# Reshaping a minibinder against a putative DNA polymerase beta domain

A leucine on one of the target's helices lies at the meeting point of two helices of a 92-residue minibinder. Around it spreads a largely hydrophobic site, edged by acidic residues. The target is a putative DNA polymerase beta domain protein region from Alphaproteobacteria.

Target sequence: MTDKADIFKKLSTMQDELDEFGIARIGLFGSYARGTPRSDSDIDMLVEFYETPGLIQLAELHIRLEESFGRRVDIATTQMLSADLKDNVLSEVIFDDKTSQA

Starting binder: SLREIYKEIDVPDEALAEDARDLKKLYRDFLAAGFPISEEEREELRQKYDRAMDLLRRYRESGKKSKKLKAEAYVAIHPAITMILRLIRENQ

A model of the two together, with the target as the first chain:
Amino acid sequence: MTDKADIFKKLSTMQDELDEFGIARIGLFGSYARGTPRSDSDIDMLVEFYETPGLIQLAELHIRLEESFGRRVDIATTQMLSADLKDNVLSEVIFDDKTSQA
Amino acid sequence: SLREIYKEIDVPDEALAEDARDLKKLYRDFLAAGFPISEEEREELRQKYDRAMDLLRRYRESGKKSKKLKAEAYVAIHPAITMILRLIRENQ
């Protein structure tokens, strides 16, 4: 995975699994969203669930995403961000555009 | 990272308690199953578990009033659960 378009393409191939996890939206932030990843950069994902997840559910998603992408994924959830950090993350996040999945 | 993002977590105490119970059960069941993991992996998991339990205890002792301790406990539970689930998958 070398850029955000590749990441979103991969996410589109697992949409049924993401739906089963109860994910309403998923987006990128951090170095991949800014276009400045290093070769060893983690993929920073912001996940919005329909309902606040338990930590087993979150850990299962975490493992599945790392398995799919073959590298470290760092997950934040919109339900659990502080108000200050939420504004900062949301200002840079690039959400998966459903029209690009066609 | 998760540590910075969850610095001030707004998670209900009941949700934290449920996650703590889940970790305790998962850790107990994992050890009882006898998976063939390395001593290094076993010690790393023990350290993650012990850290989560210590932070949960300190949160309770604060009268459940310290948002910082709540956030630290929540953040510590996640990697412990993740490690257990990953070890199970690797040894199936």

Every structure and binding effect here is a computed estimate, not a measurement.

That leucine is target Leu55, initially met by binder Asp19, Tyr74, Ile77 and Ile81. The binder's fourth helix continues along target Ala59, His62 and Ile63 toward Glu66 and Glu67, while its first helix rests near target Phe29, Ile75 and Ala76. Each step makes substitutions in the baseline, the best design so far.

## Leu2Val/Val11Asn/Arg89Lys

The predicted interaction between the target and this variant suffers. Binder Val2 keeps target Ile75 and adds Asp74, while Asn11 only grazes target Gln79 and Met80. Binder Lys89 retains the salt bridge to target Glu67 but loses arginine's packing on Ile63. Binder Tyr6 and Tyr74 also lose packing. Poorer hydrophobic coverage may be the cost, though no single substitution can be blamed. The starting design remains the baseline.

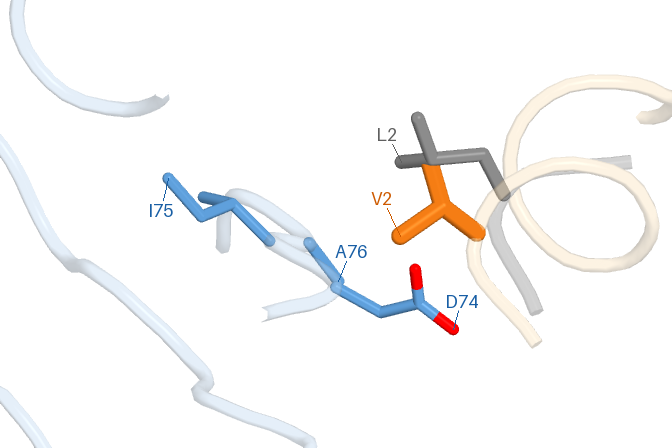
Leu2Val near target Asp74, Ile75 and Ala76, with the old side chain gray, the new one orange and target residues blue. These views use one predicted model apiece and draw its polar contacts as dashes; the discussion ignores those that don't recur across predictions.

## His78Phe

With His78Phe, predicted binding improves. Binder His78 lies against target Leu58 and His62, and phenylalanine keeps both while adding Ala59. A larger, nonpolar ring probably suits this greasy helix face better, since it has no nitrogens needing hydrogen-bond partners. This variant becomes the baseline.

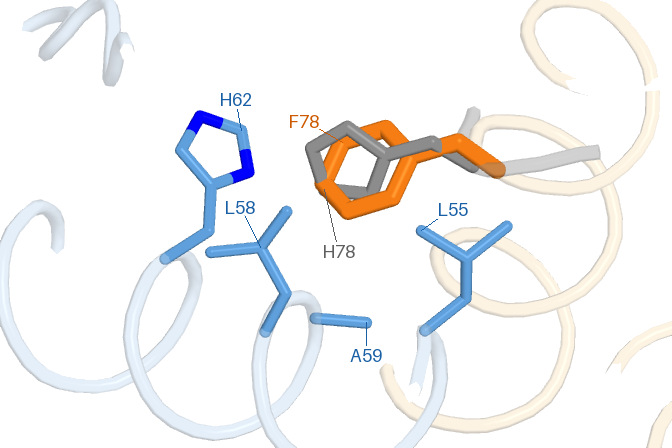
His78Phe beside target Leu55, Leu58, Ala59 and His62.

## Ala15Leu

The Ala15Leu variant is expected to bind on par with the baseline. Binder Ala15 has no steady contact, and the longer leucine just brushes target Thr52. Binder Ile9 also picks up target Met80, but these peripheral gains seem too small to matter. Ala15 stays.

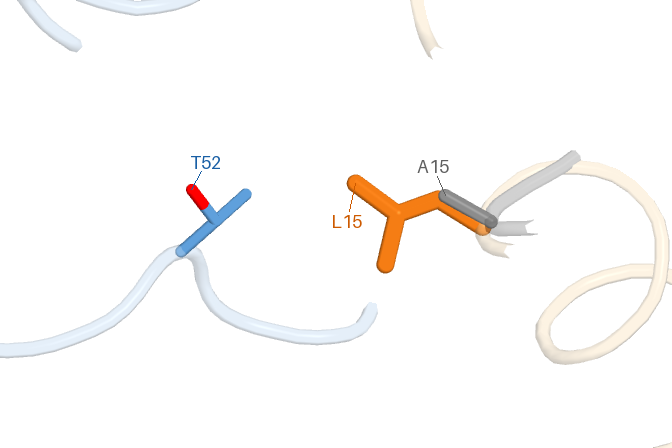
Ala15Leu near target Thr52.

## Asp10Phe/Asp19Ser/Asp22Lys

Carrying these substitutions, the binder is predicted to interact far more weakly than the baseline. Binder Asp19 packs on target Leu55 and hydrogen-bonds to its backbone; serine loses the bond and scarcely makes contact. Binder Lys22 likewise loosens its hold on target Ile56, and binder Leu85 and Arg89 lose packing.

Binder Phe10 gains a backbone hydrogen bond with target Met80, and binder Glu8 and Ile9 gain packing, but these apparently cannot compensate. The set is dropped.

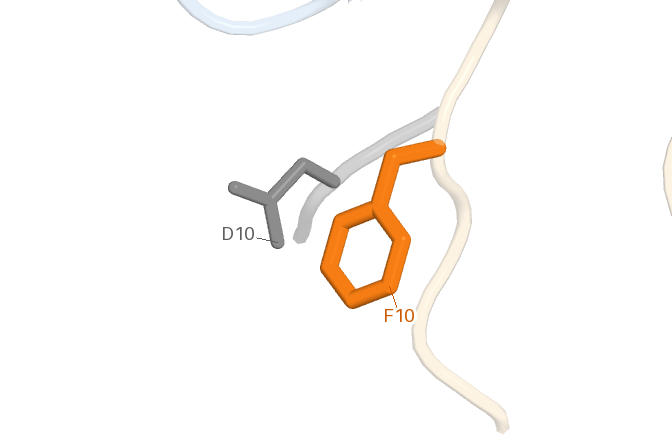
Asp10Phe, with no target residue close enough to be drawn.

## Leu2Ile

The modelled interaction between the target and the Leu2Ile variant is essentially unaffected. In the current baseline, binder Leu2 touches target Phe29 and Asp74; isoleucine covers Asp74, Ile75 and Ala76 instead. Binder Glu8 gains a backbone hydrogen bond to target Ser82, while Ile5 loses target Leu85. This looks like an even trade, and Leu2 stays.

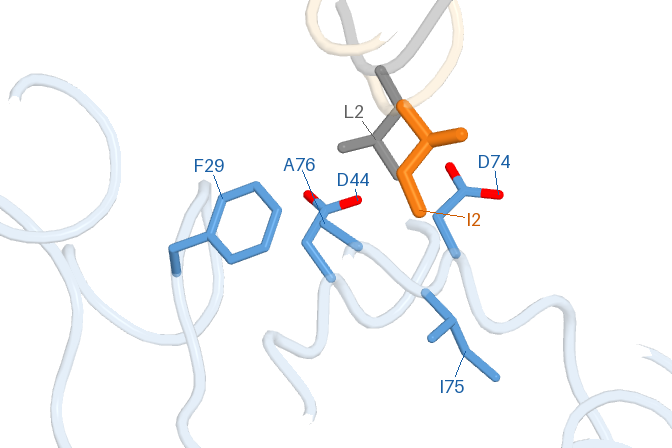
Leu2Ile among target Phe29, Asp44, Asp74, Ile75 and Ala76.

## Tyr6Leu

With Tyr6Leu, predicted binding suffers. Binder Tyr6 hydrogen-bonds to the backbone of target Ile75 and packs on Ala76. Leucine does neither and only skims target Leu55. Despite some gains elsewhere, binder Ile5, Tyr74 and Phe78 each lose packing, so a shorter, wholly nonpolar side chain may unsettle the surrounding fit. Tyr6 stays.

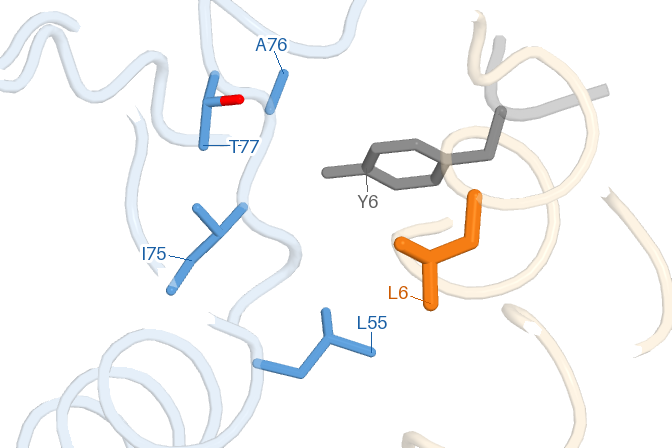
Tyr6Leu near target Leu55, Ile75, Ala76 and Thr77.

## Asp19Pro/Asp22Gln

This variant is predicted to bind far more loosely than the baseline. Binder Pro19 and Gln22 still pack on target Leu55 and Ile56, respectively, but the hydrogen bond to the Leu55 backbone disappears, and binder Leu85 loses target Ala59. The missing bond is a plausible cause, although proline may also distort the binder's helix and the second lost charge may matter. Neither substitution is kept.

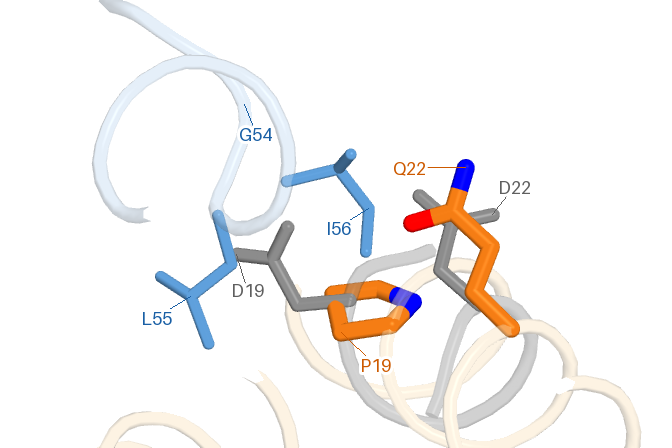
Asp19Pro/Asp22Gln beside target Gly54, Leu55 and Ile56.

## Tyr6Arg

Carrying Tyr6Arg, the binder forms a predicted interaction that roughly matches the baseline's. Arginine gives up tyrosine's hydrogen bond and packing, making only glancing contact with target Asp74. Losing that bond therefore cannot by itself explain the leucine result. A long, positive side chain may be tolerated beside the acidic residue, but the contacts do not settle this. Tyr6 remains.

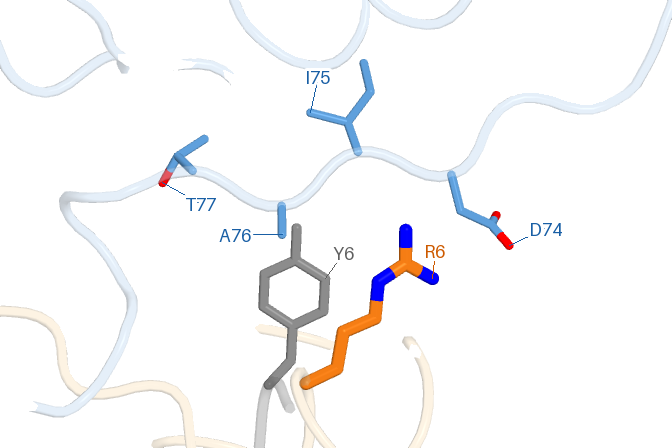
Tyr6Arg near target Asp74, Ile75, Ala76 and Thr77.

## Leu2Phe/Ile5Phe/Tyr74Met

The computed interaction between the target and this variant changes little. Binder Phe2 shifts to target Leu55 and Leu58. Binder Phe5 leaves target Leu81 and Leu85 for Phe29, Asp74, Ile75 and Ala76, partly filling the vacated space. Binder Met74 keeps target Leu55 but loses Met80. The region seems to accept different hydrophobic arrangements, and the baseline stands.

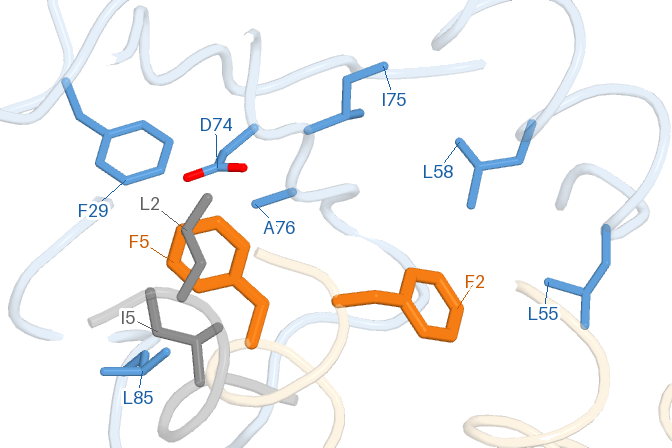
Ile5Phe and Leu2Phe among target Phe29, Leu55, Leu58, Asp74, Ile75, Ala76 and Leu85.

## Asp19Asn

With Asp19Asn, predicted binding holds about steady. Asparagine preserves both the packing on target Leu55 and the hydrogen bond to its backbone, while binder Ile9 gains target Met80. Since this removes the charge but keeps the shape, a well-placed hydrogen-bonding group appears to matter more than negative charge. Asp19 stays.

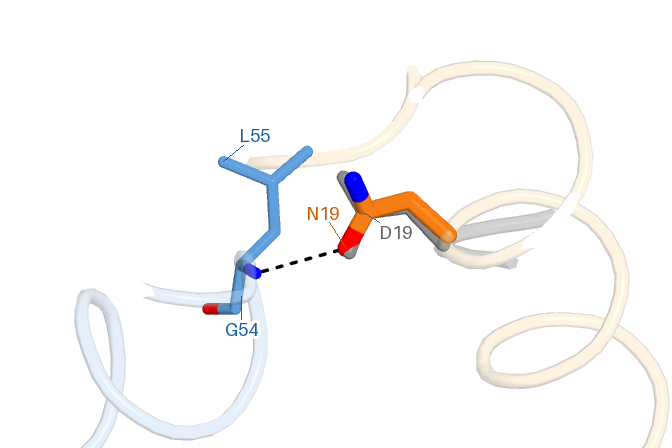
Asp19Asn beside target Gly54 and Leu55.

## Phe78Leu/Ile81Leu

This variant is expected to bind much more loosely than the baseline. Binder Leu78 keeps target Leu58 and Ala59 but no longer reaches His62. Binder Leu81 retains target Leu55 and Ile56, while binder Leu85 loses target Ala59 and Ile63. Both replacements are hydrophobic, so shape probably matters here, though their effects cannot be separated. Both are discarded.

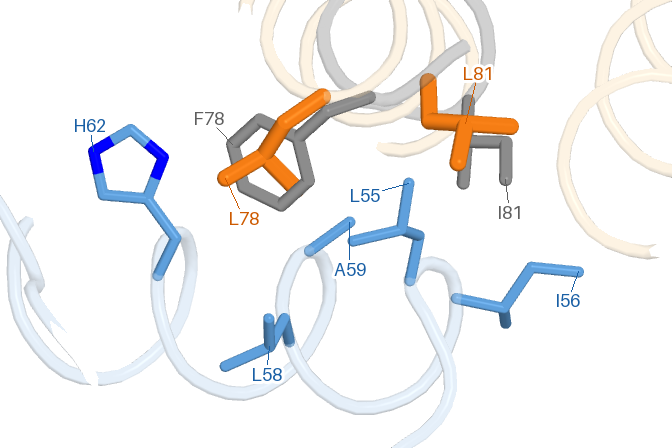
Phe78Leu/Ile81Leu against target Leu55, Ile56, Leu58, Ala59 and His62.

## Leu2Ile/Ala15Leu/Thr82Val

Carrying this trio, the binder forms a stronger predicted interaction than the baseline. Binder Ile2 again covers target Asp74, Ile75 and Ala76, and Leu15 brushes target Thr52 and Pro53. Binder Thr82 touches only target Ile63, whereas valine adds Ala59 and His62.

Valine swaps threonine's hydroxyl for a methyl, which should suit this nonpolar surface. The other two substitutions made little difference singly, which points toward Val82, but it is not tested alone and the three may cooperate. All three enter the baseline.

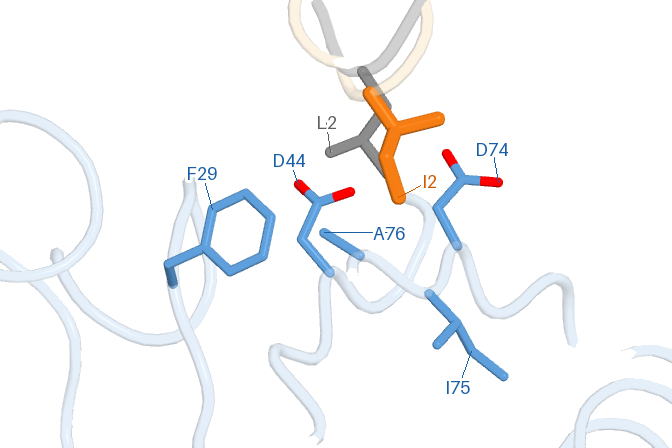
Leu2Ile with target Phe29, Asp44, Asp74, Ile75 and Ala76.

## Glu8Asn/Arg86Lys

The predicted interaction between the target and this variant benefits. Binder Glu8 only skims target Met80 and Ser82, while asparagine settles against target Leu85. Binder Lys86 preserves arginine's packing on target Ile63 and its salt bridge with Glu66.

Nearby, binder Ile2 trades target Ile75 for Phe29, Ile5 trades target Leu85 for Val89, and Ile9 gains target Met80. The first helix may be better seated, though neither substitution can take sole credit. Both are carried forward.

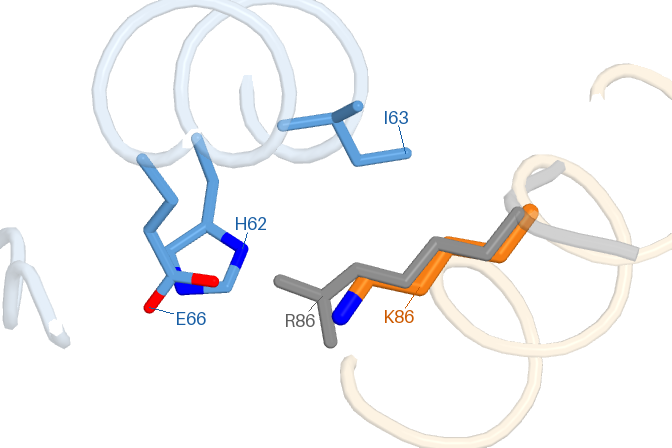
Arg86Lys beside target His62, Ile63 and Glu66.

## Glu43Arg/Glu72Gln

With this pair, modelled binding is about the same. Neither binder position contacts the target steadily, before or after. Making the binder more positive at these positions seems to offer little, and the baseline stands.

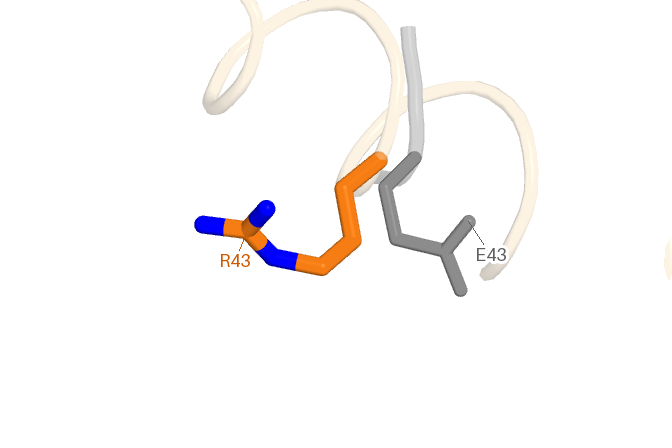
Glu43Arg, with no target residue near enough to be drawn.

## Val82Met

The Val82Met variant is predicted to bind more loosely than the baseline. Methionine covers target Ala59 and Ile63, as valine does, and also touches His62 in this comparison. However, binder Ile5 loses target Leu81 and Val89, and Asn8 loses target Leu85. The longer side chain may nudge the binder out of position, costing packing elsewhere. Val82 stays.

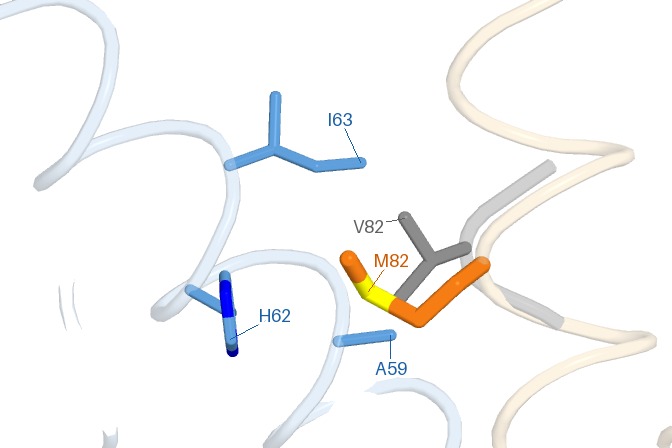
Val82Met against target Ala59, His62 and Ile63.

## Tyr6His/Asp19Leu

Carrying this pair, the binder is predicted to interact far more weakly than the baseline. Binder His6 loses the hydrogen bond to target Ile75 and has no steady contact. Binder Leu19 still packs on target Leu55 but loses Gly54, and its side chain cannot hydrogen-bond. Binder Ile77 and Ile81 also lose packing. The result fits a need for that bond at position 19, although His6 may share the blame. The pair is dropped.

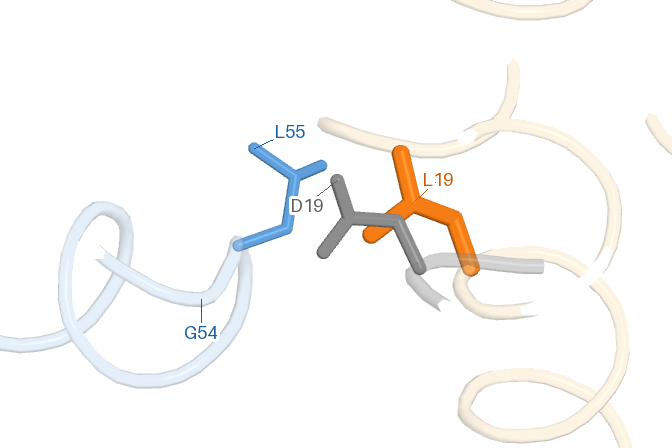
Asp19Leu beside target Gly54 and Leu55.

## Leu56Tyr

The predicted interaction between the target and the Leu56Tyr variant is largely unaffected. This position, on the binder's third helix, has no steady target contact with either side chain. Binder Asp10 and Val11 gain contacts with target Met80, without evident benefit. Binder Leu56 stays.

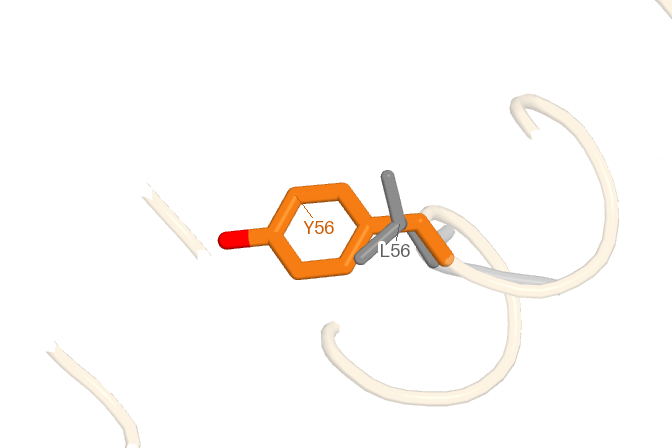
Leu56Tyr, with no target residue close enough to be drawn.

## Lys7Glu/Gln47Arg/Lys67Arg

With these substitutions, predicted binding barely changes. Binder positions 7 and 47 remain without steady contacts, and binder Arg67 only grazes target Ser82. These side chains probably lie too far out to matter, and none is kept.

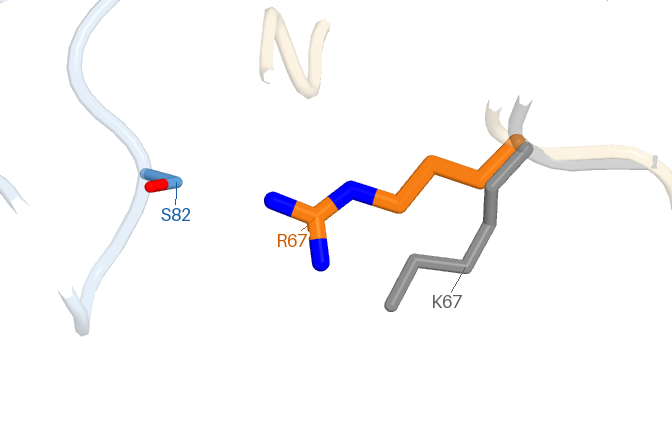
Lys67Arg near target Ser82.

## What the predictions favor

The best design carries Leu2Ile/Glu8Asn/Ala15Leu/His78Phe/Thr82Val/Arg86Lys. It is predicted to bind far better than the starting design, with a confidently modelled interface.

Final binder: SIREIYKNIDVPDELLAEDARDLKKLYRDFLAAGFPISEEEREELRQKYDRAMDLLRRYRESGKKSKKLKAEAYVAIFPAIVMILKLIRENQ

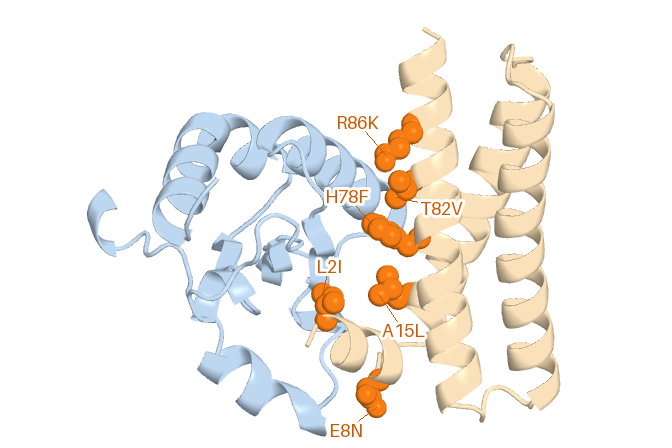
The whole final complex, with the target pale blue, the binder pale orange and side chains that differ from the start as orange spheres.

The predictions favor close-fitting hydrophobic side chains along the target helix from Leu55 to Ile63: phenylalanine at binder position 78, isoleucine at 81 and compact valine at 82, supported by Tyr74, Ile77 and Leu85. At binder position 19, they favor aspartate or asparagine, able to hydrogen-bond to the target Leu55 backbone. Binder Asp22 lies on target Ile56 and is never changed alone. Positive side chains at binder positions 86 and 89 pair with target Glu66 and Glu67.

The binder's first helix appears more adaptable, with hydrophobic residues at 2 and 5 covering the patch around target Phe29, asparagine at 8 meeting target Leu85, and tyrosine or arginine tolerated at 6.

The predictions argue against leucine at binder position 6, methionine at 82, paired leucines at 78 and 81, and combinations that remove the hydrogen bond at 19. They show little reward for changes away from the contact surface.